# Editing a minibinder against Ligilactobacillus acylphosphatase

Target, acylphosphatase from Ligilactobacillus: MFESLVKKLQKIYLHSSVTTVPIPDFKETAPERRRILFTGIVQGVGFRYQAKLLADRLFLSGWVKNLPNGQVEMVVQGAPEKIDFLISQMQHTGRIKISRIQTHLLEVDWTEAGFKILS

Starting binder and first template: MSIFEEIKEKIDSLSPEEAIALGFLAKQIVANLYEENGGKMSPLAKKVNDLFKEMIEARPEHFEPYKEALQ

Predicted structure:
Amino acid sequence: MFESLVKKLQKIYLHSSVTTVPIPDFKETAPERRRILFTGIVQGVGFRYQAKLLADRLFLSGWVKNLPNGQVEMVVQGAPEKIDFLISQMQHTGRIKISRIQTHLLEVDWTEAGFKILS
Amino acid sequence: MSIFEEIKEKIDSLSPEEAIALGFLAKQIVANLYEENGGKMSPLAKKVNDLFKEMIEARPEHFEPYKEALQ
């Protein structure tokens, strides 16, 4: 069964990682790609690190970086439900305080792999 | 039976949508393991990457979006 194969494959990575954040079982679907701007208290509070940890466990690709104007910019690709979960977790984590979220759909980049923190 | 052998046996029964999703997942697993291993391909990451290539070779019509990623 497809879902059983997916769970076994995911455990190759998840078995090797250490985290305390529970991740729901999401249906694995074709990816979409979003550019997201986060406004608020989002720099210097561990935002990019938390996004990286979640994205790796959710098997999302893309990147996150601080902008000179104090915003955080993210490009994230993967199953829509996983992206929504990532955003939700960023809103409820630690000293992060998000006052505005702006989202734009992008074309899928089939060559993109992994999730990176950019300077 | 390993997960690699299971996927190989069942690859012909996957729908195109399932194949695309599984291929995307495999790509991210390889990238994550590679980074975790200091930017080096571990034997485990190589097995997953080989599985991804085998899926594409077995059903190339299901993996059309990935053709450019293999260049």
């Amino acid at each position: 069964m497809f879902e059983s194969l997916v769970k076994k494959l995911q455990k190759i990575y998840l078995h090797s990682s250490v985290t305390t954040v529970p991740i729901p079982d999401f249906k694995e679907t074709a990816p979409e790609r979003r550019r997201i701007l986060f406004t608020g208290i989002v720099q210097g509070v561990g935002f990019r690190y938390q996004a990286k940890l979640l994205a790796d466990r959710l098997f999302l690709s893309g990147w996150v970086k601080n902008l000179p104007n104090g915003q955080v910019e993210m490009v994230v690709q993967g199953a829509p439900e996983k992206i929504d979960f990532l955003i939700s977790q960023m809103q409820h984590t630690g000293r992060i305080k998000i006052s505005r979220i702006q989202t734009h759909l992008l074309e899928v980049d089939w060559t993109e792999a992994g999730f990176k923190i950019l300077s | 039976m390993s997960i690699f052998e299971e996927i190989k046996e069942k690859i012909d029964s996957l729908s195109p949508e399932e194949a695309i999703a599984l291929g995307f997942l495999a790509k991210q697993i390889v990238a994550n393991l590679y980074e975790e291993n200091g930017g080096k391909m571990s034997p485990l990451a190589k097995k997953v990457n080989d599985l991804f290539k085998e899926m594409i070779e077995a059903r190339p019509e299901h993996f059309e979006p990935y053709k450019e990623a293999l260049q």

All structures and changes in binding were computed, not measured.

Candidate 1. Relative to the template, F24Y+N32I was predicted to strongly disfavor complex formation. The binder's Phe24 had rested against target Pro31, Gln77 and Gly78, while its Asn32 had hydrogen-bonded to the backbone of target Asp56. The candidate could not be placed reliably, so its contacts were unknown. Burying a tyrosine hydroxyl or losing the asparagine's hydrogen bond could each have been costly.

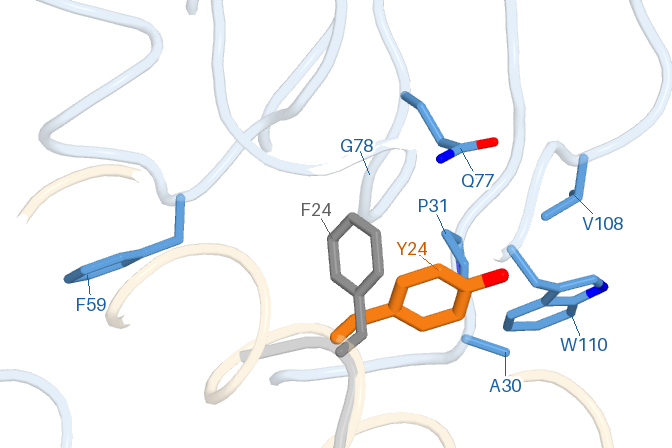
F24Y overlaid on the template's pose near target Pro31, Gln77 and Gly78, with the old side chain gray, the new one orange and target residues blue. Each close-up shows one of several predicted models, with close polar atoms joined by dashes; only those that persist from model to model count as bonds in the text.

Candidate 2. When N32Y+L33W went into the binder, predicted affinity fell sharply. Both original residues, on helix 2, had touched target Tyr13, and Asn32 had also met target Asp56. Again no dependable binding arrangement emerged. Two adjacent aromatic side chains may have been too bulky there, though neither edit could be blamed separately.

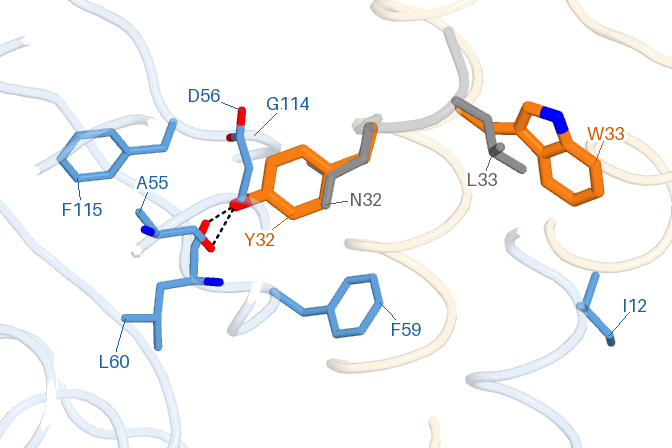
N32Y+L33W with target Ile12, Asp56, Phe59 and Phe115.

Candidate 3. Here is what E17D+G23A did to the binder: it raised predicted affinity. Position 17 had no lasting target contact with either side chain. Gly23 had none either, but Ala23 reached target Trp110, as did the binder's Phe24 and Lys27, while its Pro65 lost that contact. Alanine supplies a methyl group for packing and favors a helix more than glycine does, which offered a plausible but unisolated explanation. Both edits entered the template.

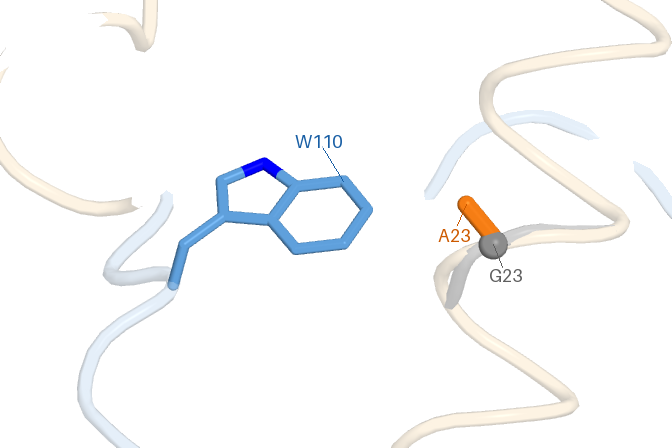
G23A with target Trp110.

Candidate 4. Logged K10N. Predicted affinity for the target: improved. On binder helix 1, Lys10 had touched target Met1 and Leu5, whereas Asn10 touched only Met1. A short, neutral side chain may have suited this nonpolar end of the target better, but the contacts alone did not explain the gain. The edit was carried forward.

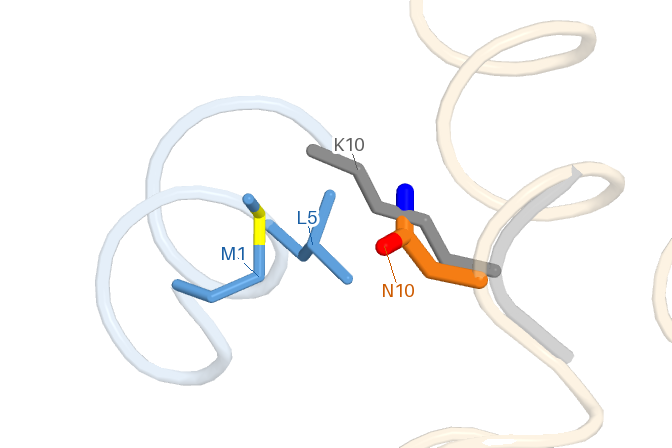
K10N with target Met1 and Leu5.

Candidate 5. Carrying I3E, the binder was expected to bind far worse than the template. Its Ile3 had lain against target Leu5 and Lys8. Glu3 instead met target Lys8 and Ile12 and formed a salt bridge with Lys11. The binder's Glu6 and Ile7 also lost target Leu5, although its Asn10 gained it. The new charge pair apparently could not repay the disturbed hydrophobic packing along helix 1.

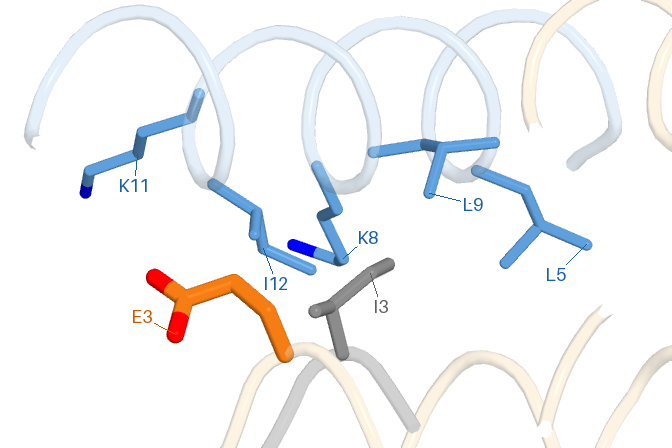
I3E with target Leu5, Lys8, Lys11 and Ile12.

Candidate 6. Compared with the template, A21T+Q28N seemed in the model to heavily disfavor complex formation. Thr21 kept alanine's contacts with target Glu28 and Thr29 and added Phe2. Asn28 kept glutamine's hydrogen bond to the backbone of target Gly114 and added one to that of Phe59. However, the binder's Ile20, Leu22 and Ala23 lost target Ala30, Leu9 and Trp110, respectively. A branched residue at 21 or a shorter amide at 28 may have unseated helix 2.

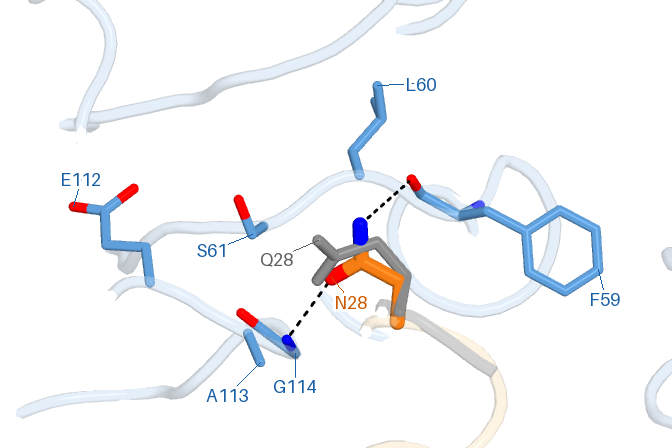
Q28N with target Phe59, Ala113 and Gly114.

Candidate 7. With A69L put into the binder, computed affinity held about level. Ala69, in the terminal loop, had only grazed target Trp110 and Thr111. Leu69 settled against that tryptophan and the binder's Glu68 engaged it too, but its Leu70 let go. The loop seemed to trade one grip for another, and the template kept Ala69.

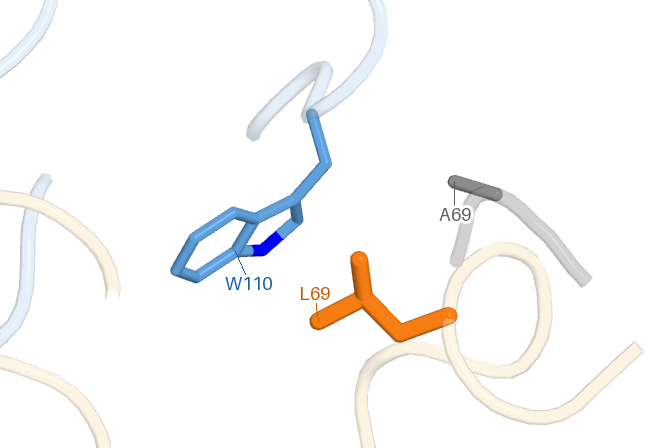
A69L with target Trp110, the template superimposed on the candidate's pose.

Candidate 8. What K27F+L70K did to this binder was lower its predicted affinity. Lys27 had lain along target Trp110 and Ala113, while Phe27 met Glu112 and Ala113. Leu70 had also touched target Trp110, but Lys70 found no stable partner. Withdrawing both side chains from the tryptophan was a likely cause, with each edit's share unresolved.

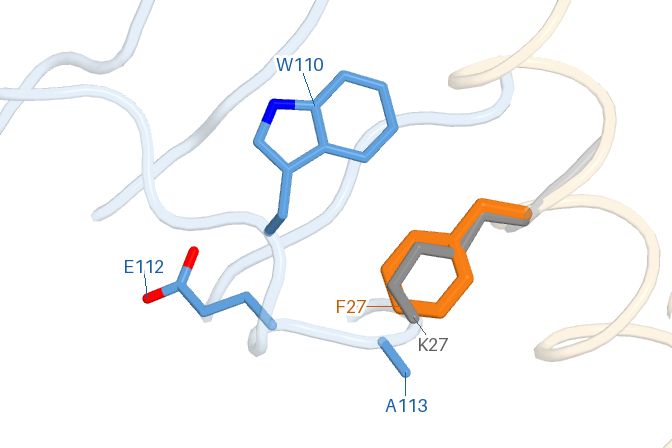
K27F with target Trp110, Glu112 and Ala113.

Candidate 9. Logged L33N. Modelled affinity: much worse. The binder's Leu33 had leaned on target Tyr13, which Asn33 hardly reached. Farther away, its Ile7, Leu22 and Lys27 lost target Leu9, Phe2 and Ala113, respectively. Asparagine is polar and a poor helix former, so these scattered losses suggested that leucine had also supported the binder's shape.

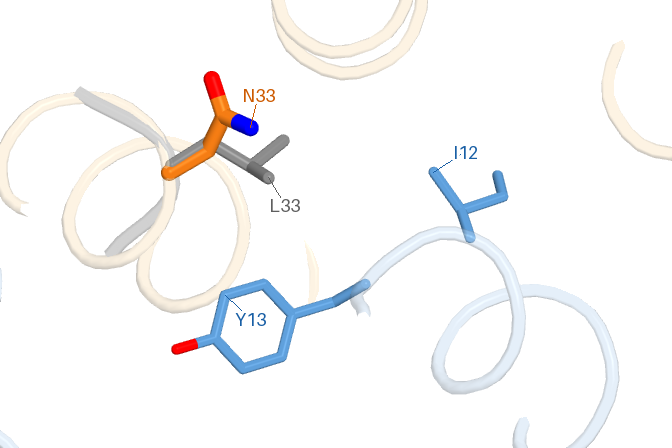
L33N with target Ile12 and Tyr13.

Candidate 10. Carrying K27R+A69S, the binder was predicted to bind better than the template. Arg27 preserved lysine's packing against target Trp110 and Ala113 and added a hydrogen bond to the Trp110 backbone. Ser69, replacing a marginal contact, touched target Asp109 and Trp110 and also bonded to that backbone. The binder's Ile29 gained target Ile12. Guanidinium and hydroxyl groups may both have helped secure this target loop, and the pair joined the template.

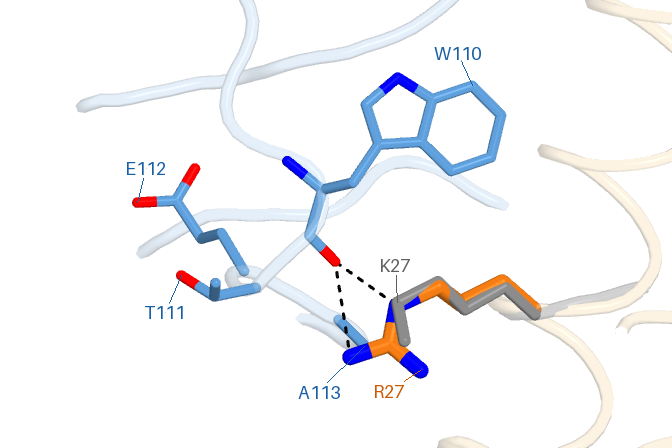
K27R with target Trp110, Thr111, Glu112 and Ala113.

Candidate 11. Relative to the template, A26L+N49L seemed to leave predicted complex formation essentially unaffected. Leu26 packed against target Leu9, which Ala26 had only brushed, but the binder's Leu22 lost target Phe2, Val6 and Leu9. Position 49 on helix 3 had no persistent target contact before or after. One leucine had perhaps displaced another a helical turn away, and neither edit was kept.

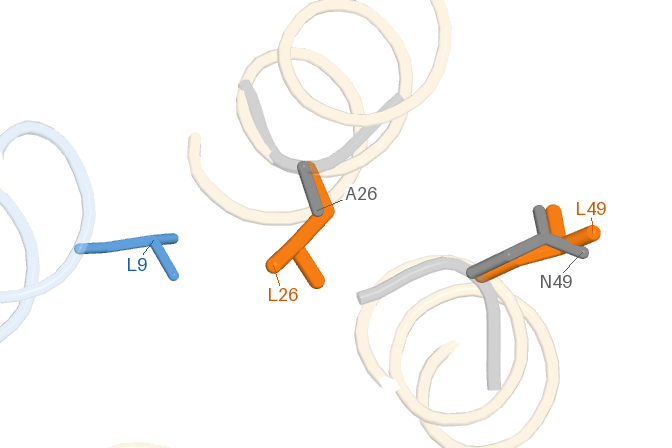
A26L+N49L with target Leu9.

Candidate 12. When Q28F was introduced, predicted affinity dropped steeply. Gln28 had touched target Phe59 and hydrogen-bonded to the Gly114 backbone. Phe28 spread across target Tyr13, Asp56, Phe59, Leu60, Ser61 and Gly114 but could not make that bond, and the binder's Asn32 lost its own bond to target Asp56. Broader packing appeared to be a poor substitute for these polar anchors.

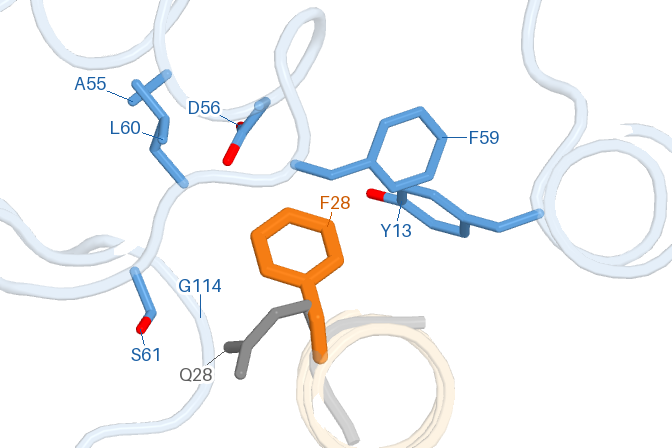
Q28F with target Tyr13, Asp56, Phe59 and Gly114.

Candidate 13. Here is what R27M did: it lowered computed affinity. Met27 still lay against target Trp110 and Ala113 but lacked arginine's hydrogen bond to the Trp110 backbone. Because the packing partners survived, this single edit suggested that arginine's polar tip mattered. Arg27 stayed in the template.

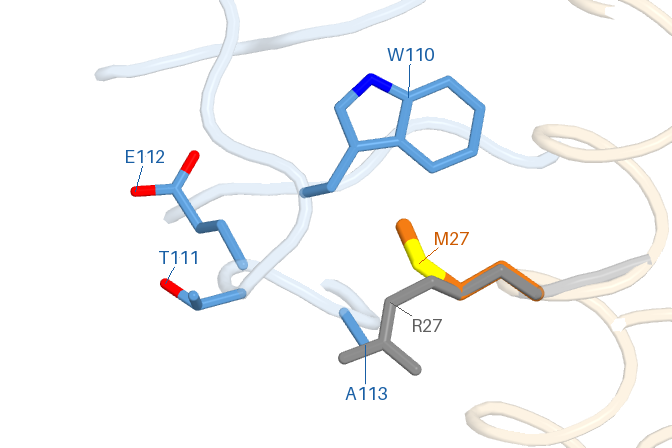
R27M with target Trp110 and Ala113.

Candidate 14. Logged N32R+L70K. Expected affinity for the target: greatly worsened. Arg32 retained asparagine's contact with target Tyr13 and its bond to the Asp56 backbone, adding packing against Asp56 and Phe59. Lys70 again gave up target Trp110, and the binder's Leu22, Ile29 and Ser69 lost target Phe2, Ile12 and Asp109, respectively. Arginine's bulk, the missing leucine or both may have loosened the fit.

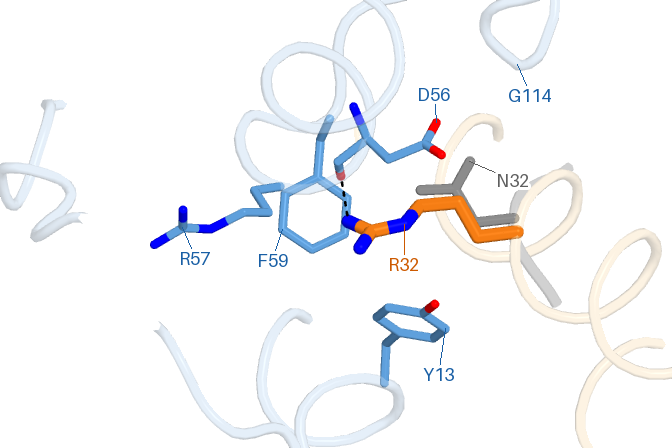
N32R with target Tyr13, Asp56, Arg57 and Phe59.

Candidate 15. Bearing L25V, the binder was modelled to bind much like the template. Leu25 had reached target Val6, Leu9, Gln10 and Phe59. The shorter Val25 kept Leu9 and Phe59 and picked up target Glu28. Covering those two hydrophobic residues may have been sufficient, but the edit was not adopted.

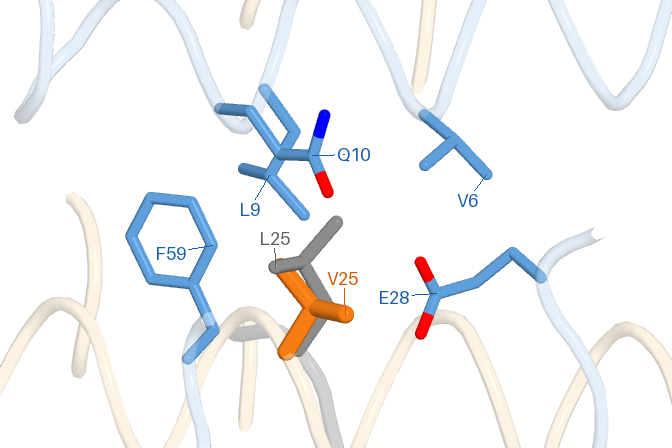
L25V with target Val6, Leu9, Gln10, Glu28 and Phe59.

Candidate 16. Against the template, L44K+K47E was predicted to leave complex formation about unchanged. On helix 3, Lys44 touched target Ile12 as leucine had, presumably through its hydrocarbon stem. Position 47 made no sustained target contact with either charge, which probably explained its tolerance. The template was retained.

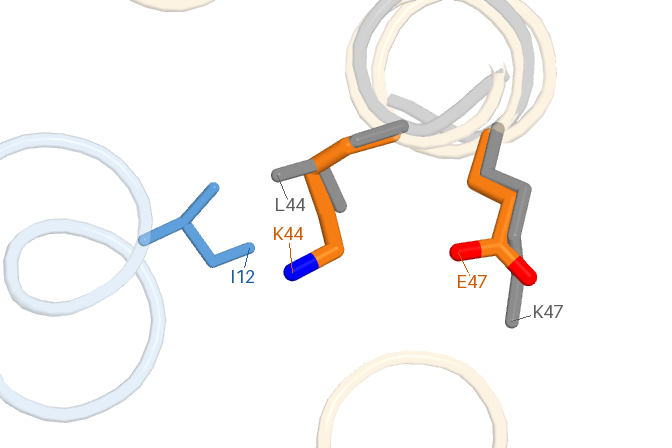
L44K+K47E with target Ile12.

The best design was candidate 10, carrying K10N+E17D+G23A+K27R+A69S. Its interface was confidently modelled, and it was predicted to bind far better than the starting binder.

Final sequence: MSIFEEIKENIDSLSPDEAIALAFLARQIVANLYEENGGKMSPLAKKVNDLFKEMIEARPEHFEPYKESLQ

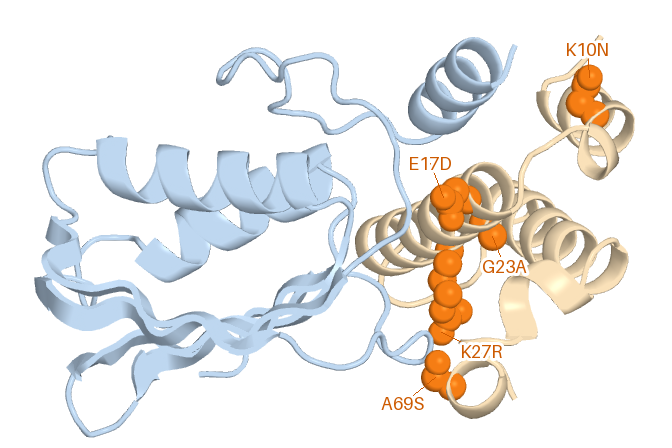
The whole final complex, with the target pale blue, the binder pale orange and side chains that differ from the start as orange spheres.

For this target, the predictions favored a hydrophobic face against the target's first helix and Phe59, supplied by binder Ile3, Ile7, Leu22, Leu25 and Ile29, with leucine retained at 33. They favored surrounding target Trp110 with binder Ala23, Phe24 and Leu70, while Arg27 and Ser69 hydrogen-bonded to its backbone. They also preferred the binder's amides: Gln28 and Asn32 bonded to the backbone of target Gly114 and Asp56, and Asn10 lay beside target Met1.

Valine at binder position 25 and lysine at 44 were tolerated. The predictions argued against an acidic residue at 3, an aromatic ring at 28, a small polar residue at 33 and a purely nonpolar side chain at 27. Larger residues at 21, 24 and 32, asparagine at 28 and lysine at 70 were also disfavored, though only within paired edits. Added contacts tended to bring no predicted benefit when they displaced hydrophobic packing or backbone hydrogen bonds elsewhere.